User: The target is a bacterial type II toxin-antitoxin toxin of the RelE/ParE family. The site spans a strand near its N terminus and the neighboring helices.

Target sequence: MSYSLRIKGSAVKALRRIPKTDRVRLIEAIDRLAAEPAAGGVLKGEFQGLRRLRVGSYRIIYEVDQGELTILVVRIGHRKDVYR

Starting antibody Fv: VH: QVQLVQSGAEVKKPGASVKVSCKASGYTFTYSNDSWVRQAPGQGIEWMGWINPNNGNTNYAQKVQGRVTMTTDRSTSTAYMDLRSLRSDDTAVYYCARVQLQPYSDDNYSYYYEVWGQGTTVTVSS VL: DVVMTQSPLSLPVTLGQPASISCRSSQSLDFLGLFDLLNWFQQRPGQSPRRLIYKAEIRDSGVPDRFSGSGSGTDFTLKISRVEAEDVGFYYCMQSLKDPFTFGGGTKVEIK

Co-folded model of the target and the binder:
Amino acid sequence: MSYSLRIKGSAVKALRRIPKTDRVRLIEAIDRLAAEPAAGGVLKGEFQGLRRLRVGSYRIIYEVDQGELTILVVRIGHRKDVYR
Amino acid sequence: QVQLVQSGAEVKKPGASVKVSCKASGYTFTYSNDSWVRQAPGQGIEWMGWINPNNGNTNYAQKVQGRVTMTTDRSTSTAYMDLRSLRSDDTAVYYCARVQLQPYSDDNYSYYYEVWGQGTTVTVSS
Amino acid sequence: DVVMTQSPLSLPVTLGQPASISCRSSQSLDFLGLFDLLNWFQQRPGQSPRRLIYKAEIRDSGVPDRFSGSGSGTDFTLKISRVEAEDVGFYYCMQSLKDPFTFGGGTKVEIK
């Protein structure tokens, strides 16, 4: 089963600021989510309903809509900043 | 994972026609176009045209204009390329591809993807 | 149409040595400021083309790590760090940002 991928404009903006070497690794990880939507761990509390995928020092925050077969990348950032 | 599966190899005589199919599996969302390219033996790769599956608009390369018809069947997620009046220089491997390039909404983007079929060999010989 | 220019057209190499192929586009291939829609294909003698690199720098599944892509905007490079016998064949760049998709003229890699 393959999901469609979407990305928030704010996450696009965050990716643009990330150094190219790390950005390429993050993009590769996002591409894989279409086939592996559960690759990231579930989040709790303030971020309940979302998942987190770890890529080095960065985190990809995303949600999975099983009814629409859609993954939305909501946030991308360094592990120190992404939860703010 | 989405895959494009093309129809099998064809051997044709000059003047005949060929219809190549390209079917996506497990695929239900909107995309921008079905594109077709070919590569003749010992030659570079050549664009043939595209069709927008949502509205039926087409754009064909001048070299094949008038001899090609591209269609889609949305109910089966299948694209077709029909090339008529075959000549020996139409001998090639034909490939389909699907792409998505458009913004999804004001706040969100459809994340780019592109996927290719495995190729279909068409041989045109006397 | 986006014009793709490859160099060199012919690249004789020694086994075990590096190889480098250049591709230039007449327009920027940047997508959203995130990556470039530039692909590299390998075609071994008598075989169909195989994608090696997509989004300028990402290796496709099963592609050996001796292949790498780099570049941005209009200038792109494919590198083979140590050429092996099975690397003989043609290499093509292709842009997939704008219709029609367009290809470079190809680079023939052969053993000296």
């Amino acid at each position: 089963m393959s999901y469609s991928l979407r990305i928030k404009g704010s996450a696009v903006k965050a990716l643009r600021r990330i150094p190219k070497t790390d950005r390429v690794r993050l993009i590769e990880a996002i591409d894989r989510l279409a086939a592996e939507p559960a690759a990231g761990g579930v989040l709790k509390g303030e971020f309940q309903g979302l998942r987190r995928l770890r890529v080095g020092s960065y985190r990809i925050i995303y949600e999975v809509d099983q009814g629409e077969l859609t993954i939305l990348v909501v946030r991308i950032g360094h592990r120190k900043d992404v939860y703010r | 994972q989405v895959q494009l599966v093309q129809s099998g190899a064809e051997v044709k005589k000059p003047g005949a026609s060929v219809k190549v199919s390209c079917k996506a599996s497990g695929y239900t969302f909107t995309y921008s176009n079905d594109s077709w390219v070919r590569q003749a033996p010992g030659q570079g790769i050549e664009w043939m045209g595209w069709i927008n599956p949502n509205n039926g608009n087409t754009n064909y390369a001048q070299k094949v204009q008038g001899r090609v018809t591209m269609t889609t069947d949305r109910s089966t997620s299948t694209a077709y390329m029909d090339l008529r009046s075959l000549r020996s220089d139409d001998t090639a491997v034909y490939y389909c591809a699907r792409v998505q390039l458009q913004p999804y909404s004001d706040d969100n983007y459809s994340y780019y993807y592109e996927v290719w079929g495995q190729g279909t060999t068409v041989t045109v010989s006397s | 149409d986006v014009v793709m220019t490859q160099s060199p057209l012919s690249l004789p190499v020694t086994l075990g040595q590096p190889a480098s192929i250049s591709c230039r586009s007449s327009q920027s291939l940047d997508f959203l400021g995130l990556f470039d829609l530039l692909n590299w294909f390998q075609q071994r003698p008598g075989q169909s083309p195989r994608r090696l690199i997509y989004k300028a720098e990402i290796r496709d599944s099963g592609v050996p790590d001796r292949f790498s892509g780099s570049g941005s905007g209009t200038d792109f490079t494919l590198k083979i760090s140590r050429v092996e016998a099975e690397d003989v064949g043609f290499y093509y760049c292709m842009q997939s940002l704008k219709d029609p998709f367009t290809f470079g003229g190809g680079t023939k890699v052969e053993i000296k």

How do they meet?

Reply: Every structure and outcome here is predicted rather than measured. HC and LC mark the antibody's heavy and light chains, each numbered sequentially; unprefixed residues are the target's.

In CDR-H3, HC D107, HC Y109 and HC Y111 form backbone hydrogen bonds with G9, I7 and L5, respectively. The light chain covers the helices, where LC K55 forms a salt bridge with D31.

User: What happens with HC Y111N, LC L32Y and LC I58V?

Reply: Computed binding goes down sharply. In the parent sequence, HC Y111 rests against L5 and I30 and hydrogen-bonds to D31, LC L32 has a backbone hydrogen bond with R16, and LC I58 meets V24 and E28. Asparagine and valine may supply too little nonpolar surface, but no reliable pose emerges to confirm it.

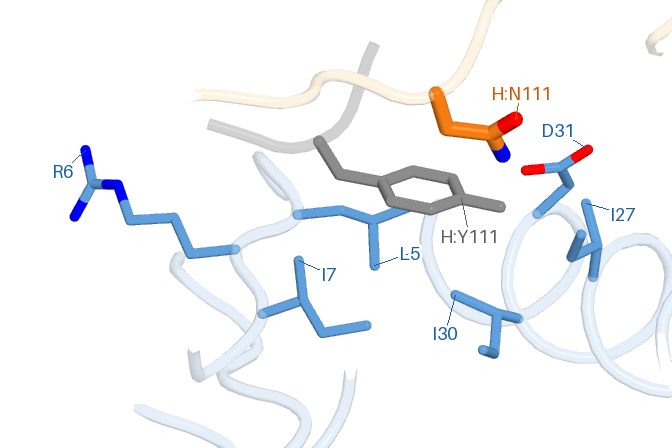
HC Y111N is overlaid on the parent pose near L5, I30 and D31, with the old side chain gray, the new orange and target residues blue. The close-ups each come from a single predicted structure, whose polar contacts are dashed; only those that persist from model to model count as bonds in the text.

User: And HC Y111E, LC G33S and LC L34I?

Reply: This variant is predicted to be very harmful, and cannot be placed with confidence. Glutamate could repel D31, while isoleucine's different branching could disturb the fit of LC L34 against V12 and L15. LC G33 originally only grazes R16 and R23.

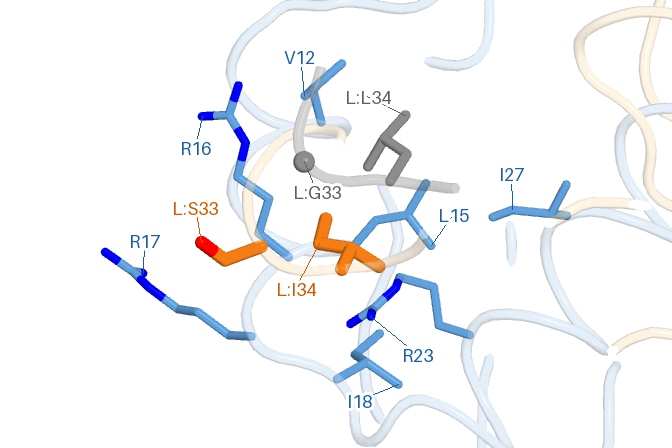
LC L34I and LC G33S are overlaid on the parent pose near V12, L15, R16 and R23.

User: What about HC Y104F, HC Y109G and LC I58A?

Reply: The modelled interaction gets much weaker, with no dependable pose. HC Y104 has no stable contact here, so likelier causes are removing the HC Y109 ring from G9 and V12 and shortening LC I58 beside V24 and E28.

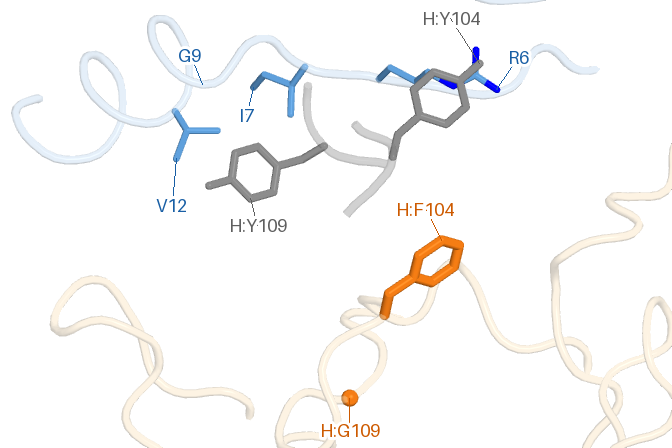
HC Y104F and HC Y109G appear on the parent pose with I7, G9 and V12.

User: How do LC G33R, LC L34Q and LC Y54D fare?

Reply: They are computed to be strongly unfavorable, so the starting design remains the parent sequence. The pose is uncertain, but each looks mismatched: arginine approaches R16 and R23, polar glutamine replaces leucine on a nonpolar patch, and aspartate replaces a framework tyrosine that hydrogen-bonds to acidic D31.

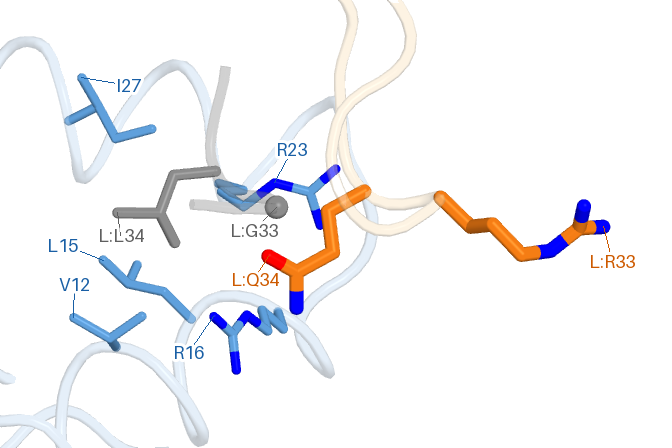
LC L34Q and LC G33R are superimposed on the parent pose beside V12, L15, R16 and R23.

User: What do HC Y31T and LC L32E do?

Reply: Computed binding goes up, and this variant becomes the parent sequence. In CDR-L1, LC E32 keeps the backbone hydrogen bond with R16 and adds a salt bridge to it, while LC L34 also settles against R16. HC position 31, in CDR-H1, makes no lasting contact either way, so the charge pairing is the likelier explanation, though it is not isolated.

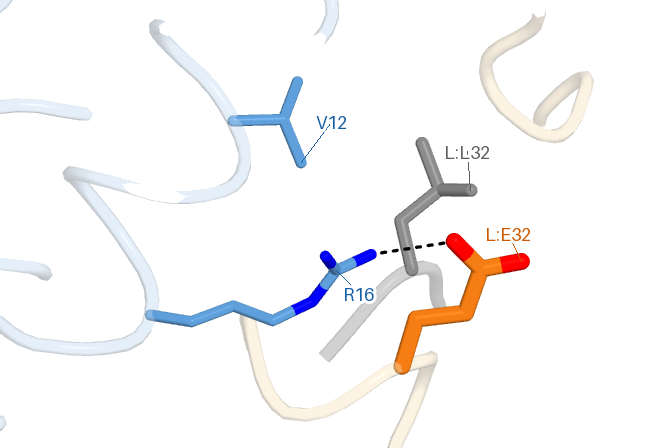
LC L32E is shown with V12 and R16.

User: And HC N108D with LC Y54N?

Reply: The pair is predicted to be harmful. The shorter LC N54 hardly reaches D31, losing the tyrosine's hydrogen bond, which may explain the decline. HC position 108 only brushes I7, K8 and L72 with either side chain.

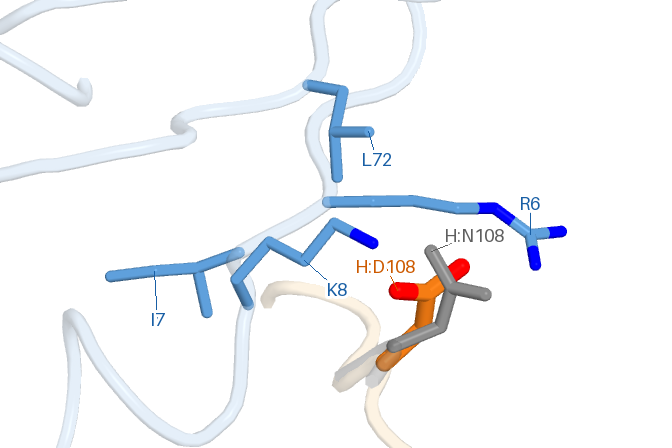
HC N108D is shown near I7, K8 and L72.

User: What comes of HC Q102T, HC P103Y and HC S105G?

Reply: The modelled interaction gets stronger, and all three are carried forward. The pose shifts, engaging a stretch of CDR-H3 that previously had no stable contact. HC T102 lies against L5, HC Y103 forms backbone hydrogen bonds with L5 and I7 while resting on R6, and HC G105 bonds to the backbone of I7. The unchanged HC Y104 now reaches V12.

Proline lacks a backbone amide hydrogen, so replacing it plausibly permits this strand pairing, and glycine may help the loop bend into place.

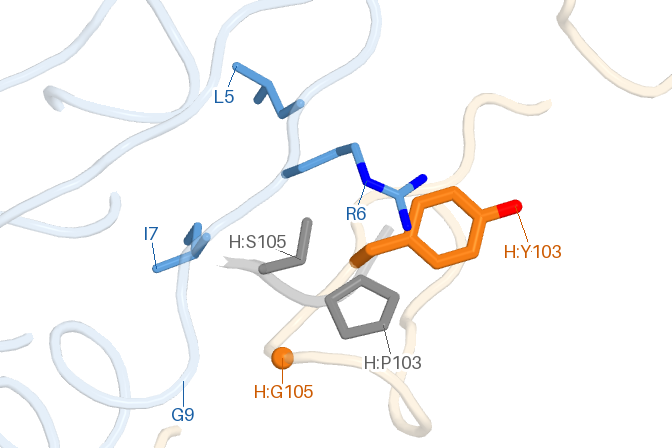
HC P103Y and HC S105G appear beside L5, R6 and I7, with the old binder overlaid on the new pose.

User: What about HC Y27F, HC T31Q and HC E114N?

Reply: They are predicted to be harmless but no improvement, so the parent sequence stays. HC Q31 leans on S4 and hydrogen-bonds to the backbones of S4 and L69, where threonine only skims S4. HC position 27 trades a faint contact with M1 for one with S2, and HC position 114 loses its slight touch on S2. The added bonds bring no evident net gain.

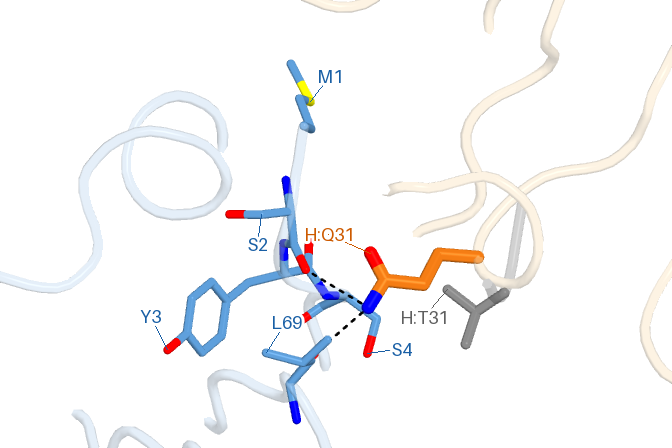
HC T31Q is shown with S2, S4 and L69.

User: How about HC Y104L and LC E32L?

Reply: Computed binding goes down steeply. HC Y104 sits against I7 and V12, whereas leucine meets R6 in a shifted pose. HC T102 and HC Y103 lose their hold on L5, and HC D107 and HC Y109 resume their original backbone bonds. LC L32 retains the backbone bond with R16, suggesting that the missing aromatic ring is the main problem.

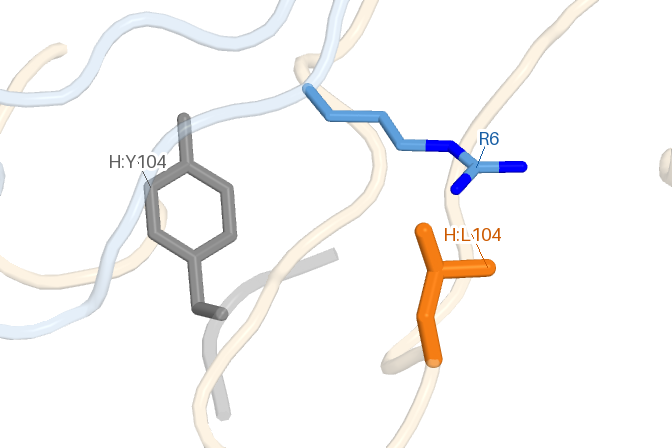
HC Y104L appears beside R6, with the old binder overlaid on the new pose.

User: And HC T102I, HC N108S and LC E32L?

Reply: The modelled interaction is essentially unchanged, and the variant is not kept. Isoleucine contacts L5 as threonine does, HC position 108 stays unengaged, and LC L32 keeps its backbone bond, although LC L34 slips off V12. The parent's LC E32 no longer shows its salt bridge to R16, which may be why leucine is tolerated.

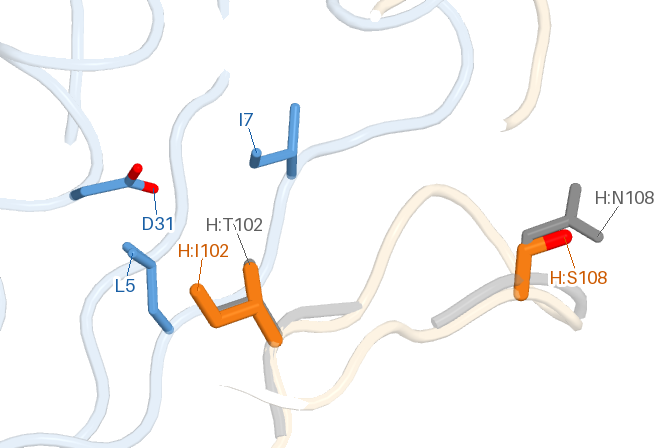
HC T102I and HC N108S are shown with L5, I7 and D31.

User: What follows from HC G105R, LC G33K and LC E57D?

Reply: This combination is computed to be highly unfavorable. HC R105 loses glycine's backbone bond with I7 and brings positive charge close to R6, probably repelling it. As the pose shifts, HC Y103 releases I7, HC Y104 leaves V12, and LC L34 loses its bond with R23. In CDR-L2, LC D57 gives up glutamate's salt bridge to K20 and contact with V24, while LC K33 merely grazes R16.

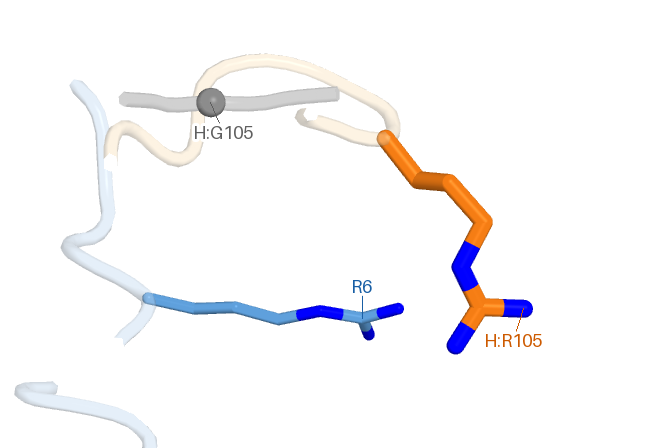
HC G105R appears near R6, with the old binder superimposed on the new pose.

User: How do HC Y27P, HC Q100N and LC I58V compare?

Reply: The modelled interaction gets weaker. LC V58 keeps E28 but loses V24, consistent with valine being too short to span both. HC P27 makes closer contact with M1, and HC position 100 exchanges glancing contacts with Y3 and S4 for one with S2. Their individual effects cannot be separated.

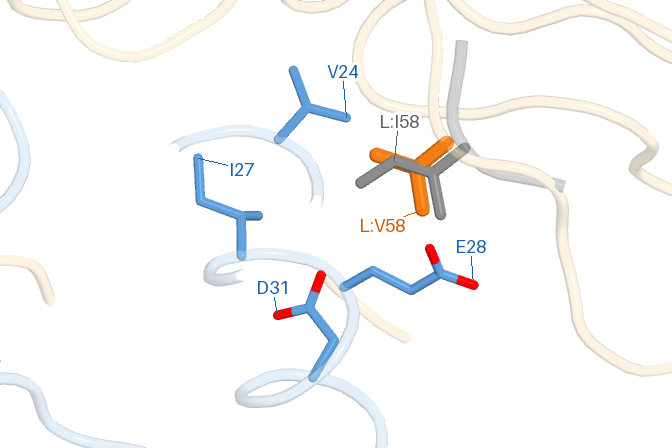
LC I58V is shown with V24, I27 and E28.

User: What about HC Y104R, HC E114Q and LC F35K?

Reply: They are predicted to be severely harmful, leaving no trustworthy pose. Positive side chains replace aromatic rings on nonpolar surfaces, HC Y104 on I7 and V12 and LC F35 on I27. Burying those charges probably costs more than altering HC E114, which scarcely reaches S2.

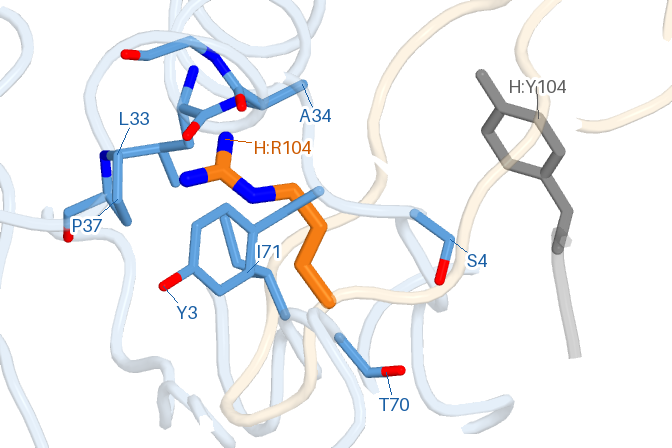
HC Y104R is overlaid on the parent pose, with Y3, S4, A34 and T70 among the residues drawn.

User: And HC T31Y, HC Y103P and HC G105S?

Reply: Computed binding goes down, so these reversions are not kept. Proline and serine lose the backbone pairing with L5 and I7, HC T102 leaves L5, and HC Y31 lacks threonine's faint touch on S4. In the shifted pose, LC D36 forms a salt bridge with K20 and LC I58 reaches I27, apparently without making up for the lost pairing.

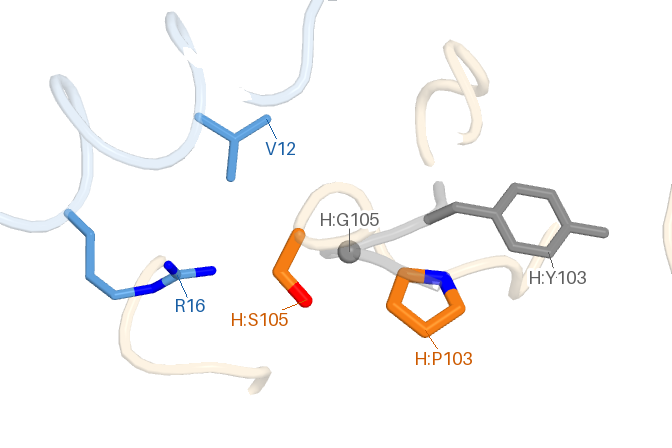
HC G105S and HC Y103P appear with V12 and R16, the old binder overlaid on the new pose.

User: What happens with HC D107N, LC E32L and LC E57L?

Reply: This variant is predicted to be helpful and becomes the parent sequence. The contacts do not readily explain why. HC position 107 stays unengaged, LC L32 keeps its backbone bond with R16, and LC L57 loses the K20 salt bridge and most contact with V24. Elsewhere, HC R98 gains a hydrogen bond to S2, while LC L34 leaves V12. Each mutation removes a negative charge, but none can be credited alone.

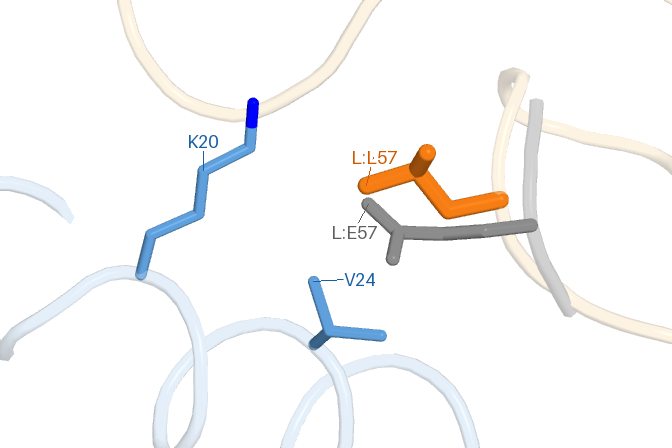
LC E57L is shown with K20 and V24.

User: Which design is best overall?

Reply: That latest variant, whose computed binding is far above the start's and whose modelled interface is confident. It carries HC Y31T, HC Q102T, HC P103Y, HC S105G, HC D107N and LC E57L, with LC position 32 back to leucine.

Final sequence: VH: QVQLVQSGAEVKKPGASVKVSCKASGYTFTTSNDSWVRQAPGQGIEWMGWINPNNGNTNYAQKVQGRVTMTTDRSTSTAYMDLRSLRSDDTAVYYCARVQLTYYGDNNYSYYYEVWGQGTTVTVSS VL: DVVMTQSPLSLPVTLGQPASISCRSSQSLDFLGLFDLLNWFQQRPGQSPRRLIYKALIRDSGVPDRFSGSGSGTDFTLKISRVEAEDVGFYYCMQSLKDPFTFGGGTKVEIK

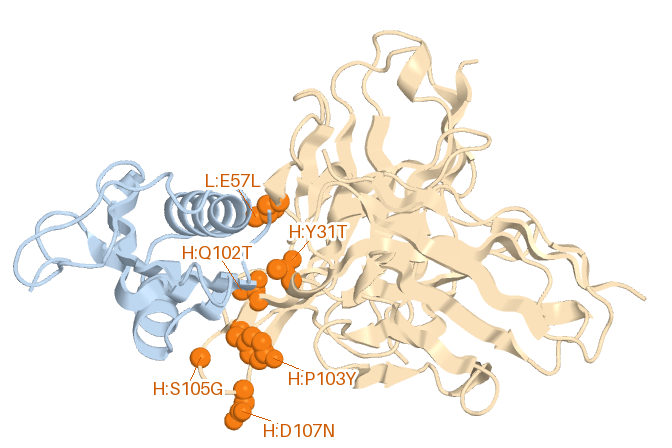
The final complex shows the target in pale blue and the binder in pale orange, with side chains that differ from the start as orange spheres.

User: What does this target want from a binder?

Reply: The predictions favor a CDR-H3 that pairs its backbone with L5 and I7, using HC Y103 and a small, flexible HC G105. Between them, aromatic HC Y104 covers I7 and V12, while threonine or isoleucine at HC position 102 meets L5. Polar HC T31, HC R98 and HC Q100 add hydrogen bonds around S2 and Y3.

Along the helices, they favor sizeable nonpolar side chains: LC L34 against L15 and R16, LC F35 on I27, and LC I58 across V24 and E28. D31 takes a hydrogen bond from LC Y54 and a salt bridge from LC K55, whereas salt bridges to R16 and K20 appear dispensable.

Because the mutations come in groups, the cautions are inferences: avoid proline in the pairing segment, positive charge beside R6, charged or polar replacements on the nonpolar patches, and shorter side chains at LC positions 54 and 58.